Client: Which surface of the target does this binder cover? The target is a PD(D/E)XK endonuclease domain-containing protein, and the design is a 68-residue minibinder.

Target sequence: MTYDPAIVGRYGKLVELWATDRYPLTLDYPVVDELKFDASDEDRRPWDVKGSMVNSVRPTFKFWENQHETLGDADGGYALVWYRAEGREITVVSSWTVRARDLEITNWTNPGEAHHRSHSREAQIPARELHIDN

Starting binder: MIVEENKKYGLTLIVDPKTGHETIRLDLAKDVDDDPSLSPSEQMFKRRGKLVKIYKEHTRKAKKKMAQ

Structure prediction before any mutation:
Amino acid sequence: MTYDPAIVGRYGKLVELWATDRYPLTLDYPVVDELKFDASDEDRRPWDVKGSMVNSVRPTFKFWENQHETLGDADGGYALVWYRAEGREITVVSSWTVRARDLEITNWTNPGEAHHRSHSREAQIPARELHIDN
Amino acid sequence: MIVEENKKYGLTLIVDPKTGHETIRLDLAKDVDDDPSLSPSEQMFKRRGKLVKIYKEHTRKAKKKMAQ
Repeated sequence: MTYDPAIVGRYGKLVELWATDRYPLTLDYPVVDELKFDASDEDRRPWDVKGSMVNSVRPTFKFWENQHETLGDADGGYALVWYRAEGREITVVSSWTVRARDLEITNWTNPGEAHHRSHSREAQIPARELHIDN
Repeated sequence: MIVEENKKYGLTLIVDPKTGHETIRLDLAKDVDDDPSLSPSEQMFKRRGKLVKIYKEHTRKAKKKMAQ
């Protein structure tokens, strides 16, 4: 199955909508140290909402080193959403939050040169390894 | 199933009351209230704000139905 990039971008929007109801987060796209994030919490700390598709070949969450360091310094975090997708729909299977300070990432690698964030390293972590609470 | 639908903006929430699983659908090409005086980025920001408001109303209604 080949996923249309526009449809995958739609899944990201749906994940963000879901997270605004589940967590006390506001989708106001805060800018911290010239980096843009998805949301702010009640104390105005920055947060990123990330999705991982359970029906992909290898479900992972992707992180960017510059964003991760900035979130850690600001005591912000991630809302992680593990979902199933079909067509125009997502069904949320599981979700949790983690502060960036509490998430140690050690497998940073350089992305491909064509990627528009190529000035930052990236890491992909299997979604199952990040699921620390139900 | 609890179903909350906004056909104008193409946003539907489906909740299975037995499992609590939520399914969210967004149909493309629902630009009915676009303001020609706004830039493309301003249009996108305005449309997203409308979707957030609709989604929160959908969840509020679904929660009420689940409490019955």

Consultant: It covers a helical face, a nearby loop and a strand edge. The target helix presents hydrophobic Leu14, Leu17 and Trp18 between charged Arg10 and Asp21, and the loop supplies Tyr29. The binder's helix lies across this surface, while its third strand pairs with the target backbone from Arg88 onward. Every structure and outcome here comes from computation, not measurement.

Client: Is the candidate with binder mutations E22M and R48Y expected to keep, gain or lose binding?

Consultant: It is likely to lose a great deal, so the starting design remains the baseline, our best so far. Methionine removes a negative charge near target Asp21, but tyrosine replaces an arginine that rests against target Tyr29 and hydrogen-bonds to it. No reliable bound arrangement emerges, and neither mutation can be blamed alone.

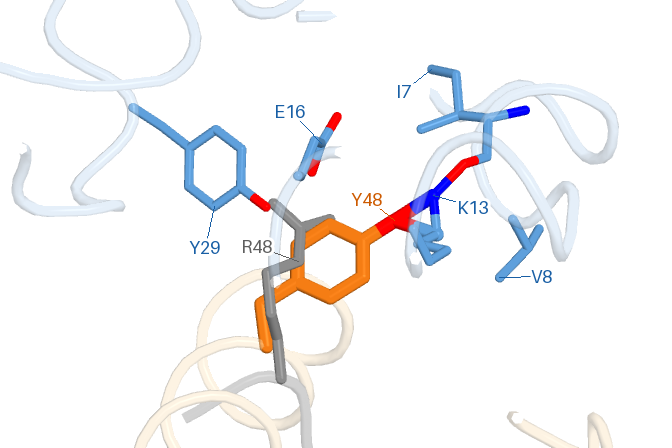
R48Y near target Lys13, Glu16 and Tyr29, with the old side chain gray, the new one orange and target residues blue. Only one of the repeated predictions is pictured each time, with dashes for its possible hydrogen bonds; the description keeps to bonds found in a majority of the models.

Client: How should L11A with E22P rank against the baseline?

Consultant: Far below it in predicted binding, with no dependable placement. Alanine shortens the side chain that meets target Leu17. Proline lacks a backbone amide hydrogen and may distort the binder's pairing strand. Either could account for the loss.

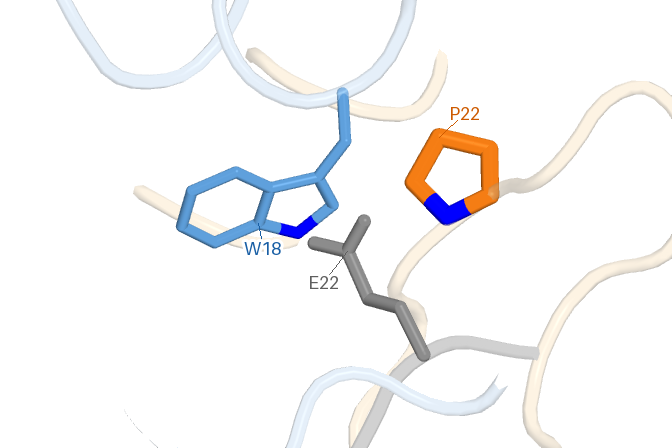
E22P beside target Trp18, overlaid on the baseline pose.

Client: Do T23N and I24T make it bind better?

Consultant: No, predicted binding is far worse. Binder Thr23 touches target Glu89 and hydrogen-bonds to Thr91, while binder Ile24 nestles against target Leu14 and Trp18. The new contacts are uncertain, but a smaller, polar threonine plausibly suits that hydrophobic patch poorly.

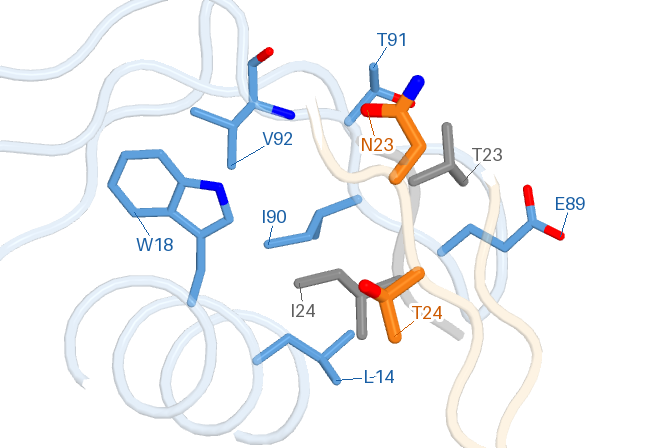
T23N and I24T overlaid on the baseline pose, near target Leu14, Trp18, Glu89 and Thr91.

Client: What's the binding outcome of E22Y with K56T?

Consultant: A large predicted reduction, without a convincing docked structure. Binder Lys56 donates a hydrogen bond to the backbone of target Thr20, which threonine may be too short to reach. Tyrosine removes the like charge near target Asp21, but its bulk may be hard to accommodate.

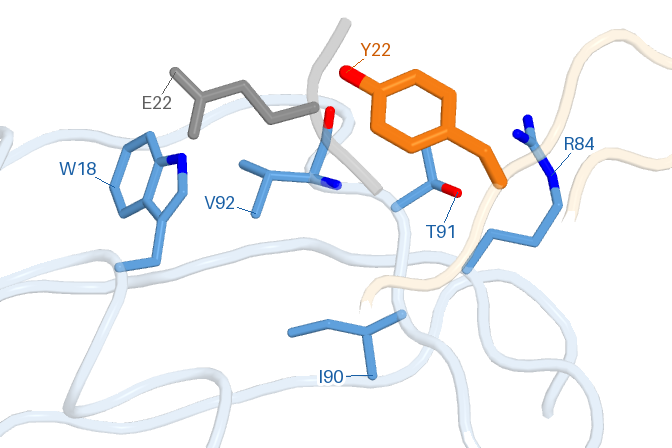
E22Y overlaid on the baseline pose, near target Trp18, Ile90 and Val92.

Client: Do L26E and R48W reduce binding?

Consultant: Yes, they are predicted to reduce it. Binder Leu26 lies against target Arg10 and Leu14, so glutamate might suit the arginine but would bring charge beside the leucine. Tryptophan replaces the arginine bonded to target Tyr29. With the candidate's placement unresolved, these explanations are tentative.

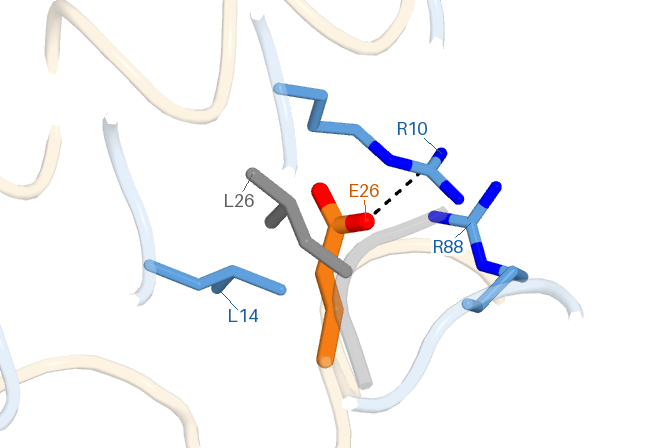
L26E among target Arg10, Leu14 and Arg88.

Client: Should I expect F45Y with K56N to keep, gain or lose binding?

Consultant: Expect a loss. Tyrosine adds a hydroxyl to the ring that meets target Tyr29, and asparagine may fall short of lysine's hydrogen bond to target Thr20. The modelled complex is too uncertain to separate the two.

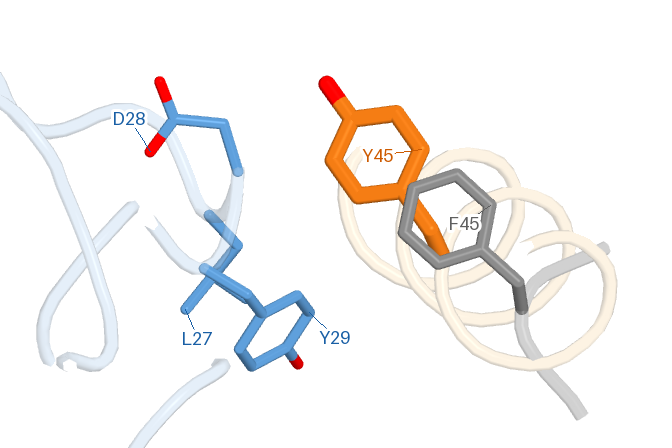
F45Y beside target Leu27, Asp28 and Tyr29.

Client: Where does G49Q rank against the baseline?

Consultant: Above it in predicted binding, so it becomes the baseline. Neither glycine nor glutamine holds a consistent target contact here, so direct contacts don't explain the gain. Replacing flexible glycine may steady the binder's helix. Elsewhere, binder Glu22 no longer sits close to target Asp21.

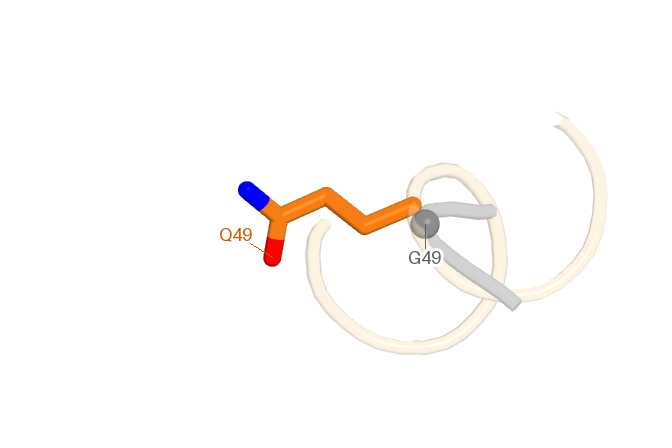
G49Q, with no target residue near enough to draw.

Client: Do I24L and T59I improve binding?

Consultant: Yes, predicted binding goes up, and both carry forward. Binder Leu24 retains the contacts with target Leu14 and Trp18 and the backbone bond to Ile90. Binder Ile59 still touches target Asp21 but gives up threonine's hydrogen bond, and binder Glu22 is again near that aspartate. Better hydrophobic fit might outweigh these costs, though neither mutation is isolated.

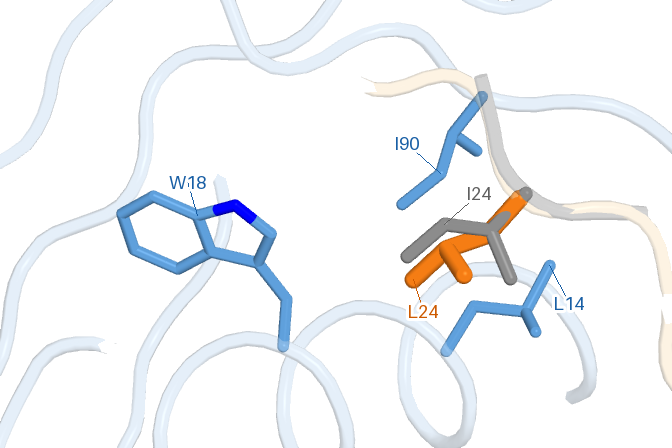
I24L beside target Leu14, Trp18 and Ile90.

Client: What happens to binding with E22Q and L28D?

Consultant: A predicted improvement, making this the baseline. Binder Gln22 replaces the like-charge pairing with a hydrogen bond to target Asp21. It loses a hydrogen bond to target Trp18 but still lies against that ring and pairs with the Val92 backbone. In the binder's loop, Asp28 turns leucine's simple contact with target Arg10 into salt bridges with Arg10 and Arg88. Both mutations plausibly improve charge matching.

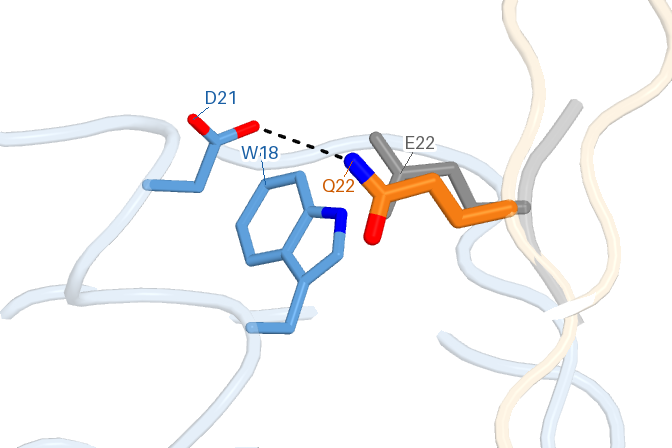
E22Q beside target Trp18 and Asp21.

Client: Is Y55D with K56N likely to keep, gain or lose binding?

Consultant: It is likely to lose heavily, and no trustworthy complex emerges. Binder Tyr55 spans target Leu17, Trp18 and Asp21. Aspartate would remove that broad aromatic cover and put negative charge near Asp21. Asparagine may also forfeit lysine's contacts with target Thr20.

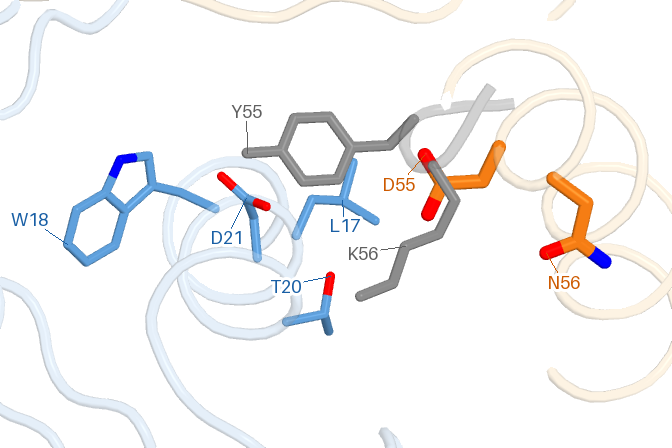
Y55D and K56N overlaid on the baseline pose, near target Leu17, Trp18, Thr20 and Asp21.

Client: How does Q22V with M44E compare with the baseline?

Consultant: About level in predicted binding, so neither is kept. Binder Val22 preserves the contacts with target Trp18 and Val92 but loses the hydrogen bond to Asp21. Binder Glu44 forms a salt bridge with target Lys13 where methionine has no lasting contact. Binder Phe45 also reaches target Asp28, and binder Arg48 reaches target Lys13. The gains and the loss may cancel.

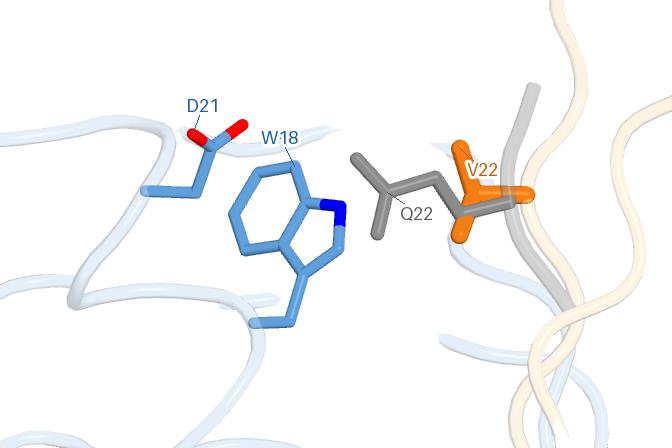
Q22V beside target Trp18 and Asp21.

Client: Does F45Y alone make it bind better?

Consultant: No, predicted binding stays about the same, and phenylalanine remains. Either ring rests against target Tyr29, with no evident benefit from the hydroxyl. This suggests K56N is the costly half of their earlier pairing, although the baseline differs.

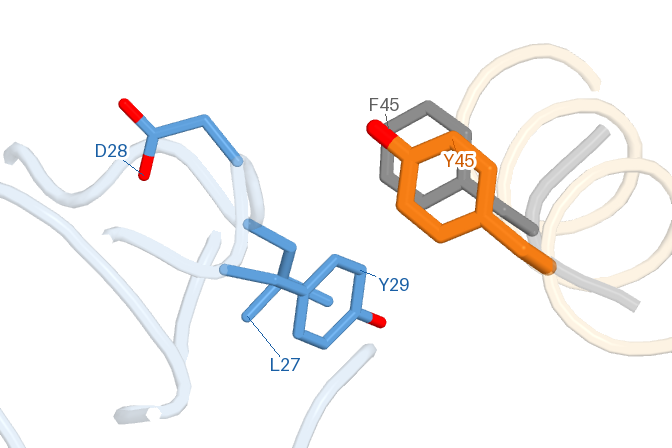
F45Y near target Leu27, Asp28 and Tyr29.

Client: What's the outcome of K30D with S37D?

Consultant: No meaningful shift in predicted binding, so the baseline stands. Both positions lie in binder loops, without persistent target contact before or after. The added negative charges apparently find no partner.

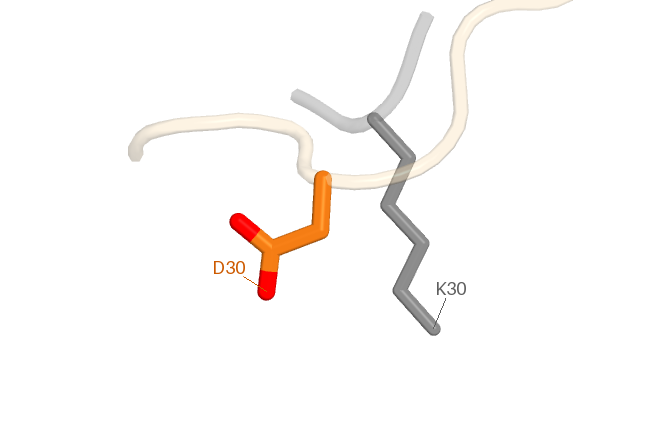
K30D, with no target residue within drawing range.

Client: Do L26Y and R48Y weaken binding?

Consultant: Yes, sharply, according to the prediction, which settles on no clear binding mode. Binder Leu26 fits among target Arg10, Lys13 and Leu14 while its backbone bonds to Arg10 and Arg88, and tyrosine may crowd that space. R48Y also changes a partner of target Tyr29, so the cause remains ambiguous.

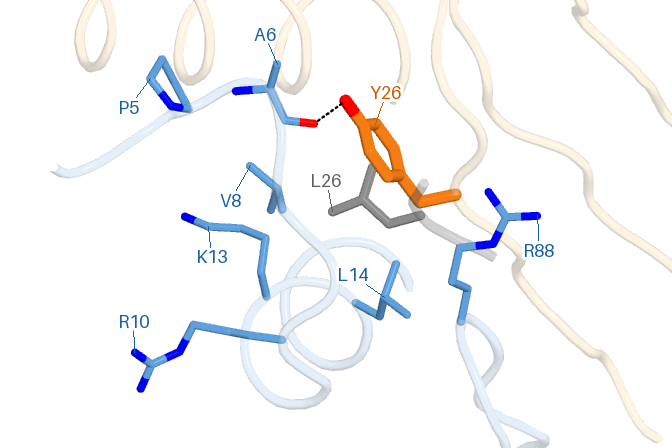
L26Y among target Arg10, Lys13, Leu14 and Arg88.

Client: Do M44D and K63R reduce binding?

Consultant: No, they are predicted to increase it, and both join the baseline. Binder Asp44 only grazes target Lys13, where methionine makes no steady contact. Binder Arg63 keeps lysine's salt bridge to target Asp21, perhaps with better geometry from its broad guanidinium group. The contacts don't reveal which mutation matters.

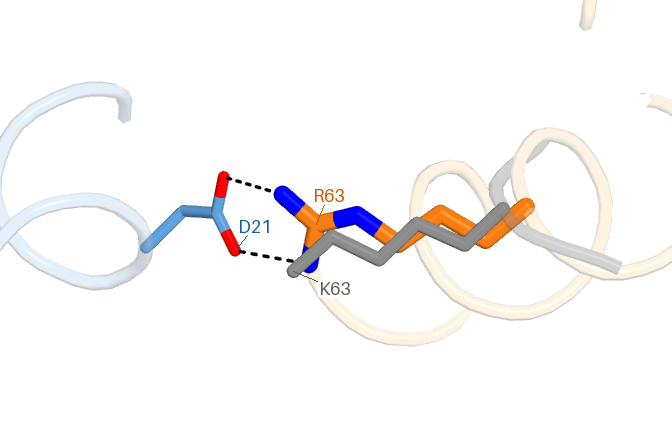
K63R beside target Asp21.

Client: Is L24F with F45Q expected to keep, gain or lose binding?

Consultant: It is likely to lose binding, so neither is kept. Binder Phe24 retains leucine's contacts and adds packing against target Ile90, but binder Leu26 loses its backbone bond to target Arg88. The larger ring may be nudging the strands apart. Binder Gln45 still meets target Tyr29, though without an aromatic surface.

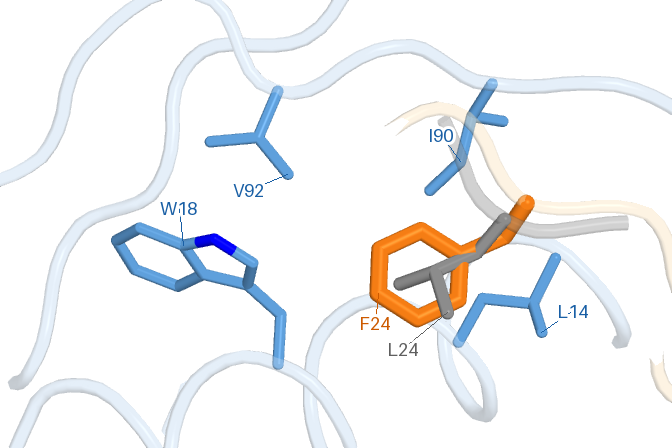
L24F among target Leu14, Trp18, Ile90 and Val92.

Client: Which candidate is best overall?

Consultant: The one carrying E22Q, I24L, L28D, M44D, G49Q, T59I and K63R. Its predicted binding is far better than the start's, and its interface is confidently modelled. In this complex, binder Gln49 does hydrogen-bond to the backbone of target Leu27, and binder Arg48 forms a salt bridge with target Glu16, despite lying near positive Lys13.

Final binder: MIVEENKKYGLTLIVDPKTGHQTLRLDDAKDVDDDPSLSPSEQDFKRRQKLVKIYKEHIRKARKKMAQ

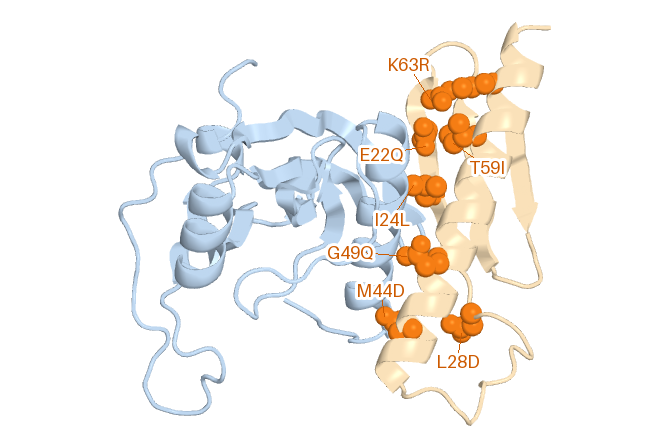
The whole final complex, with the target pale blue, the binder pale orange and side chains that differ from the start as orange spheres.

Client: So what does this target want from a binder?

Consultant: The predictions favor a strand whose backbone pairs with target Arg88, Ile90 and Val92, with leucines at binder positions 24 and 26 covering the adjacent hydrophobic patch. Binder Leu11, Leu51, Val52 and aromatic Tyr55 cover target Leu17. Target Tyr29 is well served by an aromatic ring at binder position 45 and arginine at 48.

Around that core, they favor complementary polar groups. Binder Asp27 and Asp28 face the target's arginines, binder Arg25 meets target Glu89, binder Gln22 and Arg63 engage target Asp21, and long binder Lys56 reaches target Thr20. Glutamine is preferred to glycine at binder position 49.

They argue against proline in the pairing strand, polar or bulky replacements for its leucines, aromatics at binder position 48, and shortening binder Tyr55 or Lys56. Those cautions come from paired mutations, so each remains an inference.